The target is a gp53-like domain-containing protein from Enterobacteriaceae.

Target sequence: MSFFSSNMSTNGYSKLPGGLIIQWGWFAVDTTNGVVSNKYVNLPIAMPTALLSVIAMFSTQDPSVRYVGFNTALTSRSQVNFTYVTPTTNSIFFIVMGC

Starting minibinder sequence: SRKQAKFQAINQLIFSSRSAREAKRKLRRLRRELGLDSAPVKRAADRFVDIYFEMVKNPGLFNNPRSQRRLQEANQGVHDAVMAAQ

Backbone model:
């Protein structure tokens, strides 16, 4: 039943009706020392047609002075360029949606 | 972390469900198994489920900035509730 989710990786995807695809994952980041850093992160699979939305958050209960976004010009159907600022090492969780 | 894994399990269950009803039913059992059977986690998870499946039913919303922000805030709510539990 839902515990087949033990078969889903930490970074994974799900194909939904109508060709919609949701993908998720985690990646580690180091302190940015007060400047904006970026990282290319491969999606579990390439979106066949388009990447529609990107959601990301730091895994923290203290989000002050931590910011994450993505660079649309450097992002493709298979890879996101996340941009971020953090005063410490941390993890970023993401969800992407597309088709 | 252990709570990060619990948050991810909740997300995976939701993303693999075919409807809001199915997701909420499965989540009730999952929350008990994870030790997260509390009102704050239930409220946050149910809210995210409702927004997510509204968008699945109307996929154009995934390309709408206001809808994206609404979904992001709801998922952040689940994360925060899981991290604050116990």
């Amino acid at each position: 039943m839902s515990f087949f989710s033990s078969n889903m990786s930490t970074n994974g995807y799900s194909k939904l009706p109508g060709g919609l695809i949701i993908q998720w994952g985690w990646f580690a980041v180091d302190t940015t020392n007060g400047v904006v850093s970026n990282k290319y992160v491969n999606l579990p699979i390439a979106m066949p047609t388009a990447l529609l939305s990107v959601i990301a958050m730091f895994s923290t209960q203290d989000p002050s002075v931590r910011y994450v976004g993505f660079n649309t010009a450097l992002t493709s159907r298979s890879q996101v360029n996340f941009t971020y600022v953090t005063p410490t090492t941390n993890s970023i969780f993401f969800i992407v949606m597309g088709c | 972390s252990r709570k990060q894994a619990k948050f991810q399990a909740i997300n995976q269950l939701i993303f693999s469900s075919r409807s809001a009803r199915e997701a909420k039913r499965k989540l009730r059992r999952l929350r008990r198994e994870l030790g997260l059977d509390s009102a704050p986690v239930k409220r946050a998870a149910d809210r995210f489920v409702d927004i997510y499946f509204e968008m699945v039913k109307n996929p154009g919303l995934f390309n709408n900035p206001r809808s994206q922000r609404r979904l992001q805030e709801a998922n952040q709510g689940v994360h925060d509730a899981v991290m604050a539990a116990q």

All structures and judgements about binding given here are computational predictions, and none has been measured.

The first mutant carries Asn63→Ala in helix 4 of the binder, and its predicted binding is about the same as that of the starting design. The asparagine only grazes target Leu52, and alanine makes no steady contact with the target, while binder His79 gains a contact with target Phe93. The amide at position 63 appears to contribute little in this setting, and the starting design remains the current lead.

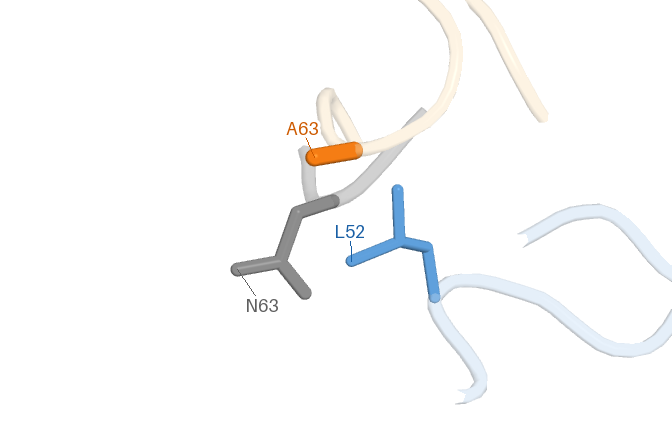
Binder mutation Asn63→Ala beside target Leu52, with the old side chain in gray, the new one in orange and the target in blue. Each close-up shows one of several predicted models, with close polar atoms joined by dashes; some don't hold up in repeat predictions, and the text doesn't count them.

Combining Phe7→Leu, Gln8→Glu and Phe15→Ala in helix 1 gives a far poorer predicted binder. In the current lead, Phe7 rests against target Trp26, Met57 and Phe93, and Gln8 both touches Trp26 and hydrogen bonds to it. Binder Phe15 covers target Ile22, Trp24 and Ile95 and makes a backbone hydrogen bond to Ser14. The mutant cannot be placed on the target with confidence, so its contacts are unknown. Removing aromatic rings and adding a charge beside a largely nonpolar surface could each be costly, but no single mutation can be blamed, and none is kept.

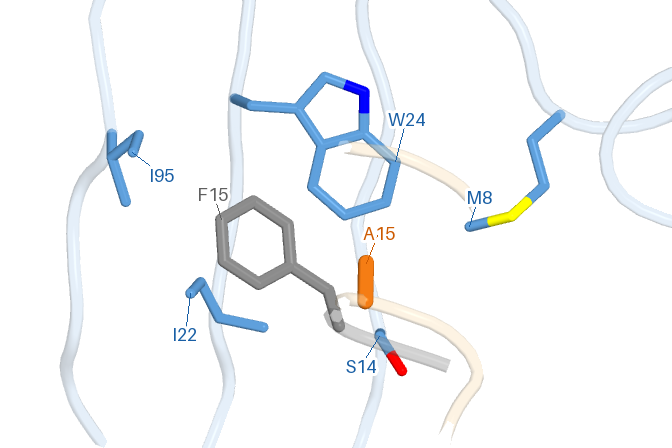
Phe15→Ala, with the mutant laid onto the earlier design's pose, near target Met8, Ser14, Ile22, Trp24 and Ile95.

With Asn75→Leu in helix 5, the modelled interface improves. Asparagine contacts only Met57 of the target, whereas leucine reaches both Met57 and Phe93. Elsewhere, binder Gln8 gains a contact with target Phe93, and binder Gln76 loses its contact with Met57. Leucine is close to asparagine in size but has no polar group to be stripped of water, which probably suits these nonpolar strand residues better. This mutant becomes the current lead.

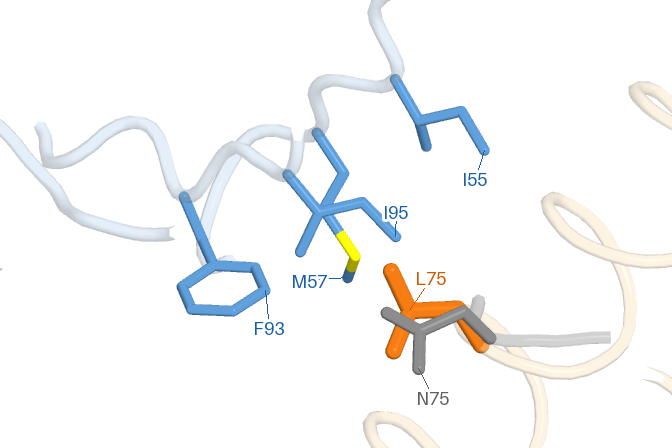
Asn75→Leu among target Ile55, Met57, Phe93 and Ile95.

The next mutant introduces Gln4→Met, Phe7→Tyr and Asn11→Trp into helix 1, and the modelled interface deteriorates sharply. Beforehand, Gln4 touches and hydrogen bonds to target Ser59, Phe7 lies against target Met57 and Phe93, and Asn11 also meets Phe93. Afterwards, no reliable binding arrangement emerges. The loss of the glutamine amide or crowding by the larger aromatic groups might be responsible, although the combined mutant cannot distinguish between these explanations. All three mutations are discarded.

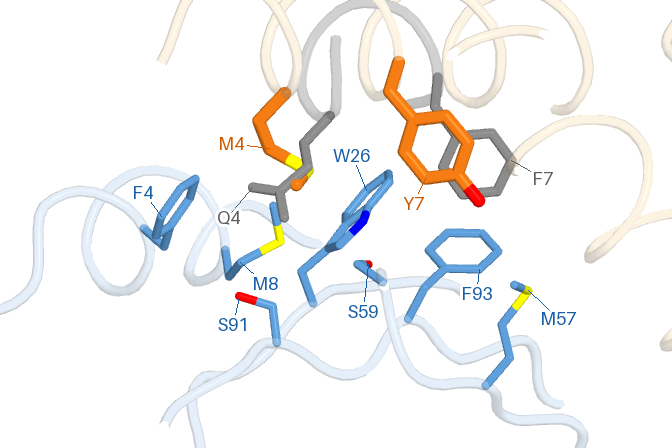
Gln4→Met and Phe7→Tyr, with target residues including Trp26, Met57, Ser59 and Phe93.

His79→Phe, in helix 5, leaves predicted binding essentially unchanged. Histidine lies along target Met57, Ser59 and Thr60, where a strand runs into a loop, and phenylalanine keeps these contacts while extending to Gln61. Either flat ring seems able to serve here, with no evident need for the histidine nitrogens. The current lead retains His79.

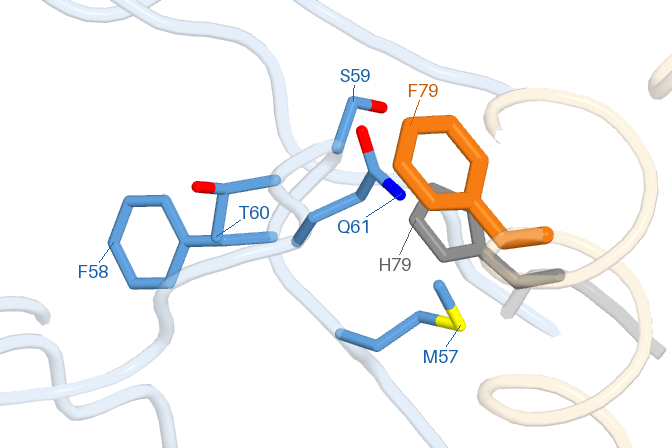
His79→Phe alongside the target segment from Met57 to Gln61.

A mutant with Gln68→Leu, also in helix 5, is neither a better nor a poorer predicted binder. Glutamine contacts target Ser53, and leucine adds the neighbouring strand residue Ile55. Extra nonpolar contact is evidently not enough in itself to improve the prediction, and the mutation is not carried forward.

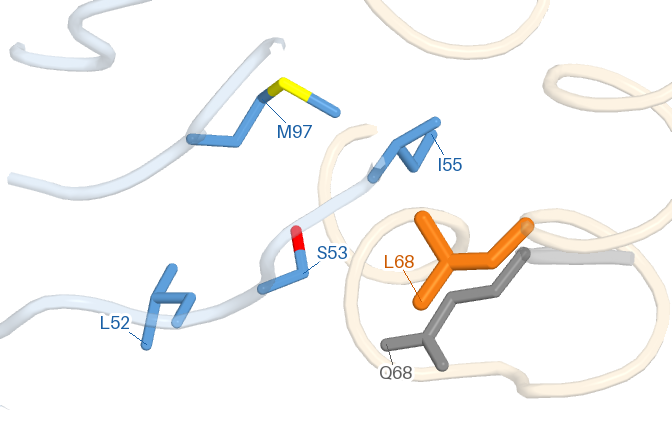
Gln68→Leu near target Leu52, Ser53, Ile55 and Met97.

Leu75→Ala yields a poorer predicted binder. Where leucine spans target Met57 and Phe93, alanine scarcely reaches Met57, and the return of the contact between binder Gln76 and Met57 does not make up the difference. This suggests that position 75 needs enough bulk to cover the patch, and that a nonpolar methyl group is too little. Leucine stays.

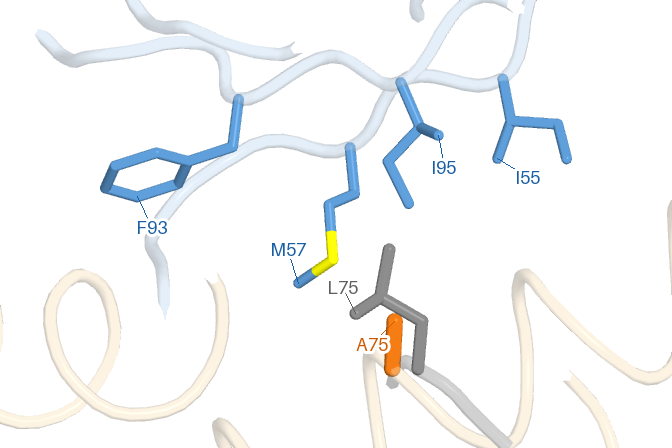
Leu75→Ala facing target Ile55, Met57, Phe93 and Ile95.

When the mutation at this position is Leu75→Lys, the modelled interface deteriorates severely. The leucine contacts with target Met57 and Phe93 give way to a complex too uncertain to interpret. Lysine has ample length, so the likely difficulty is its charged amino group, which would be expensive to bury against nonpolar side chains. The current lead again keeps Leu75.

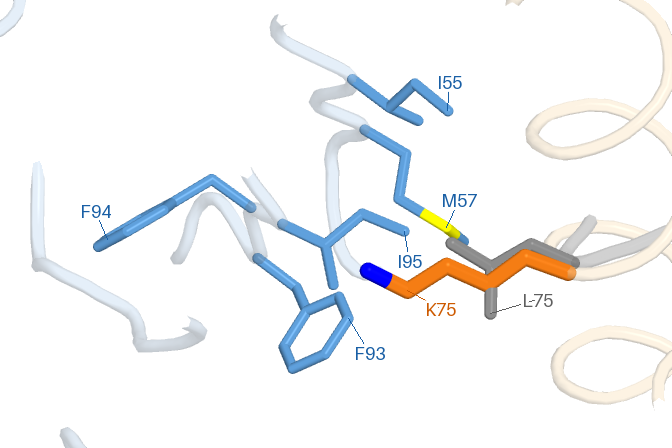
Leu75→Lys, with the mutant superimposed on the earlier design's pose, near target Ile55, Met57, Phe93, Phe94 and Ile95.

Phe7→Trp in helix 1 makes little difference to predicted binding. The larger ring meets the same target residues, Met57 and Phe93, while contacts shift around it. Binder Gln12 gains target Ser9, binder Phe15 exchanges target Ile22 for Phe93, binder Gln68 forms a hydrogen bond to target Ser53, and binder Leu71 loses target Ile55. These gains and losses may roughly cancel, and Phe7 is retained.

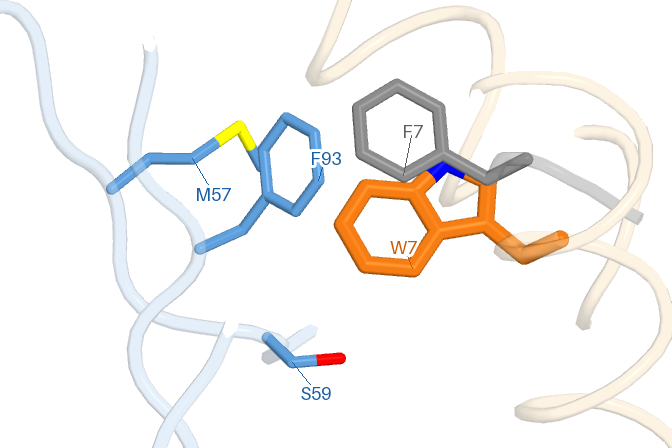
Phe7→Trp beside target Met57, Ser59 and Phe93.

Combining Asn11→Met and Phe15→Leu in helix 1 with Tyr52→Phe in helix 3 gives a far better predicted binder. Met11 contacts target Phe93, as the asparagine does, but offers it a flexible nonpolar side chain. Leu15 keeps target Trp24 and Ile95 while giving up Ile22 and the backbone hydrogen bond to Ser14. Phe52 stays against target Ile22 without the tyrosine hydroxyl. Elsewhere, binder Ser16 and Phe48 come into contact with target Trp24 and Ile95 respectively, binder Gln68 hydrogen bonds to target Ser53, and binder Gln8 loses target Phe93.

One plausible reading is that a smaller residue at position 15 lets the helices settle more closely, while the other mutations remove polar groups from a hydrophobic interface. This mutant alone cannot apportion the credit. All three mutations join Leu75 in the current lead.

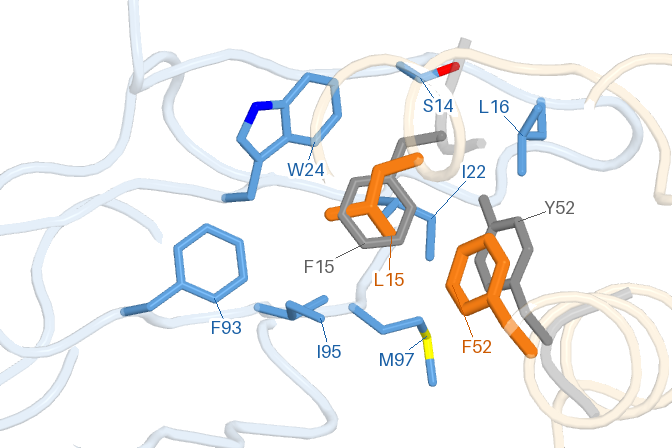
Phe15→Leu and Tyr52→Phe, with target residues including Ser14, Ile22, Trp24, Phe93 and Ile95.

On this background, Leu75→Tyr improves the modelled interface. Tyrosine preserves the contacts with target Met57 and Phe93 and adds hydrogen bonds to target Trp26 and Ser59. Its ring probably supplies the nonpolar bulk that asparagine and alanine lack, and its polar tip, unlike that of lysine, is uncharged and has identifiable partners. The surroundings also adjust: binder Gln8, Met11 and Leu15 gain target Ser9, Trp26 and Phe93 respectively, while binder Phe7, Gln12 and Phe48 lose target Phe93, Trp24 and Ile95 respectively. The Tyr75 mutant becomes the current lead.

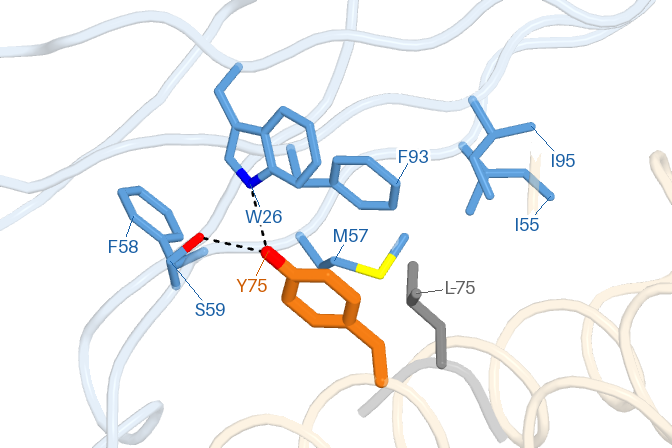
Leu75→Tyr, with target residues including Trp26, Met57, Ser59 and Phe93.

A mutant bearing Ala5→Leu and Gln12→Arg in helix 1 and Phe48→Gln in helix 3 is predicted to bind about as well as the current lead. Leu5 has less contact with target Asn7 than alanine does, and Arg12 touches target Thr10 without the hydrogen bond made by glutamine. Phe48 is only marginally in contact with target Ile95, and Gln48 has no consistent partner, while binder Leu71 regains target Ile55. These positions seem tolerant, although opposing effects could be hidden in the combination. The mutations are not adopted.

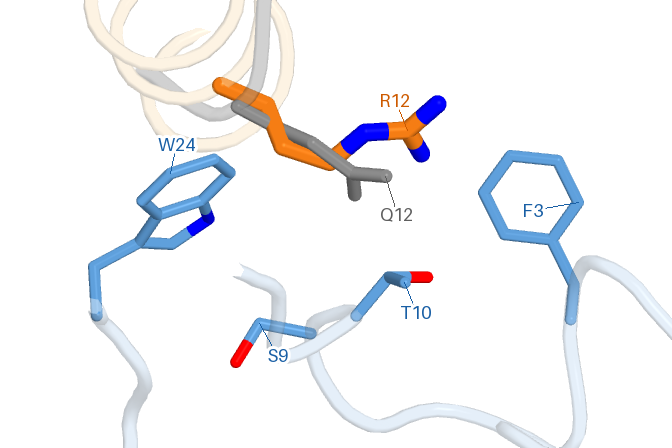
Gln12→Arg near target Phe3, Ser9, Thr10 and Trp24.

Leu15→Phe, which restores the starting residue in helix 1, produces a much poorer predicted binder. The direct contacts do not explain this, since in the present background both residues meet target Trp24, Phe93 and Ile95 and make a backbone hydrogen bond to Ser14. The losses lie along the helix, where binder Gln8, Met11 and Ser16 part from target Ser9, Phe93 and Trp24 respectively. The larger ring may prop helix 1 away from the surface. Leu15 is kept, and the result supports a role for it in the earlier triple mutant without showing that it acts alone.

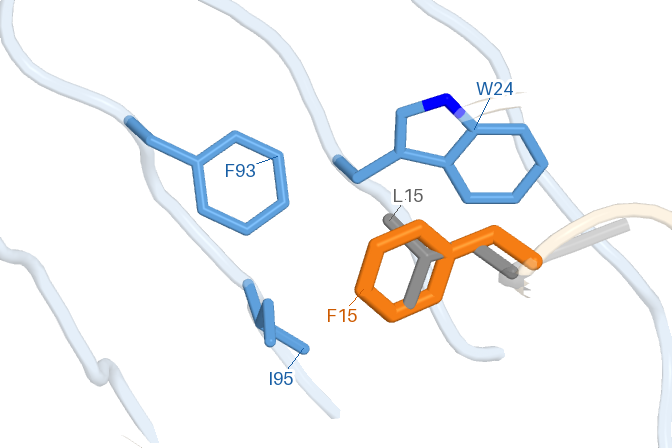
Leu15→Phe against target Trp24, Phe93 and Ile95.

After Asp80→Asn in helix 5, the modelled interface is about as good as before. Aspartate merely brushes target Thr60 and Gln61, whereas asparagine makes a firmer contact with Gln61. The negative charge seems to matter little beside this polar loop, and Asp80 remains.

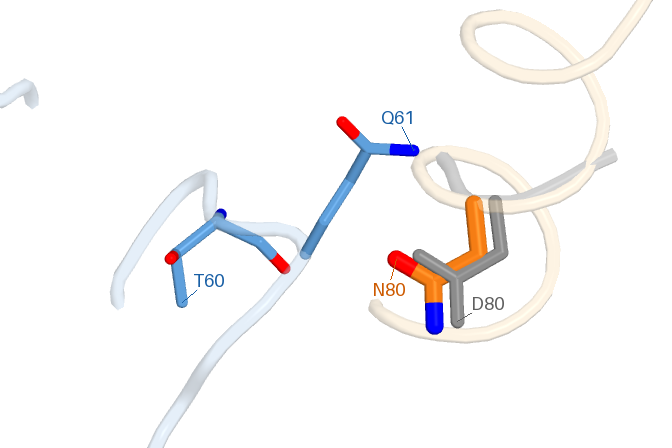
Asp80→Asn next to target Thr60 and Gln61.

Phe52→Leu in helix 3 has no appreciable effect on predicted binding. Phenylalanine rests on target Ile22, while leucine makes no lasting contact with the target. That contact therefore appears dispensable in this background, though the current lead keeps Phe52.

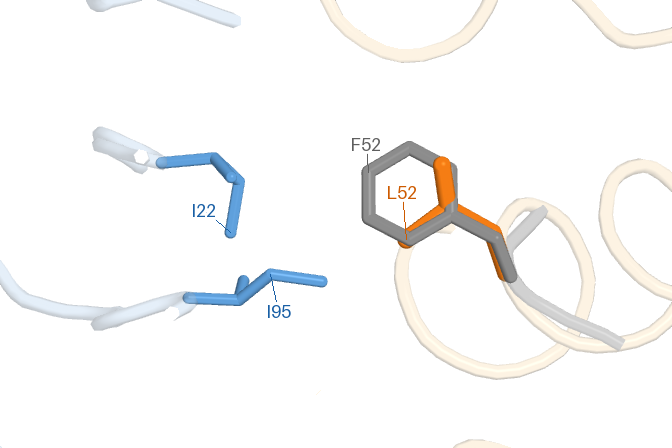
Phe52→Leu near target Ile22 and Ile95.

With Met83→Leu in helix 5, predicted binding stays roughly level. Both side chains lean on target Gln61. Elsewhere, binder Gln12 gains a hydrogen bond to the backbone of target Met8, and binder Gln8 loses its packing against target Ser9. Either nonpolar residue seems adequate at position 83, and the mutation is not retained.

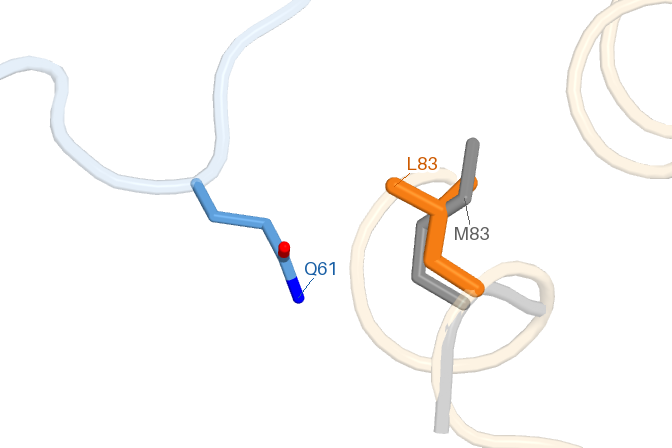
Met83→Leu beside target Gln61.

The best design overall is thus the one obtained with Leu75→Tyr. It differs from the start by Asn11→Met, Phe15→Leu, Tyr52→Phe and Asn75→Tyr, and it is a far better predicted binder with a confidently modelled interface.

Final minibinder sequence: SRKQAKFQAIMQLILSSRSAREAKRKLRRLRRELGLDSAPVKRAADRFVDIFFEMVKNPGLFNNPRSQRRLQEAYQGVHDAVMAAQ

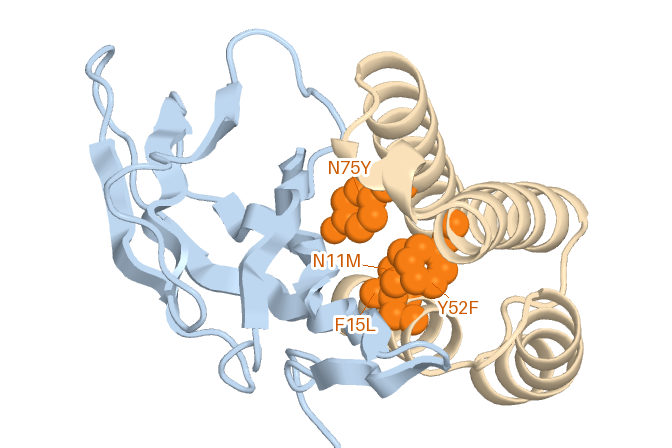
The whole final complex, with the target in pale blue, the binder in pale orange and the side chains that differ from the start as orange spheres.

Taken together, the predictions favor a binder that covers the target's hydrophobic strand surface, particularly Trp24, Trp26, Met57, Phe93 and Ile95, with side chains of well-matched size. The clearest preferences are at binder positions 75 and 15. Position 75 calls for a sizeable uncharged residue across target Met57 and Phe93, and tyrosine, which also hydrogen bonds to target Trp26 and Ser59, is the best of those tried. At position 15, leucine is strongly preferred to phenylalanine. Methionine at position 11 fits against target Trp26 and Phe93, although its contribution is never isolated. Around this core, binder Gln8, Gln12, Asn63, Gln72 and Gln76 make hydrogen bonds in the final model, mostly to the target backbone, but their individual value is not established.

The predictions are largely indifferent to the single substitutions tried at binder positions 7, 52, 63, 68, 79, 80 and 83, even where these add contacts. They argue against a very small or positively charged residue at position 75 and against phenylalanine at position 15. They also counsel caution over changing several target-facing residues of helix 1 at once in ways that strip out nonpolar bulk while adding charge, or that introduce larger aromatic groups.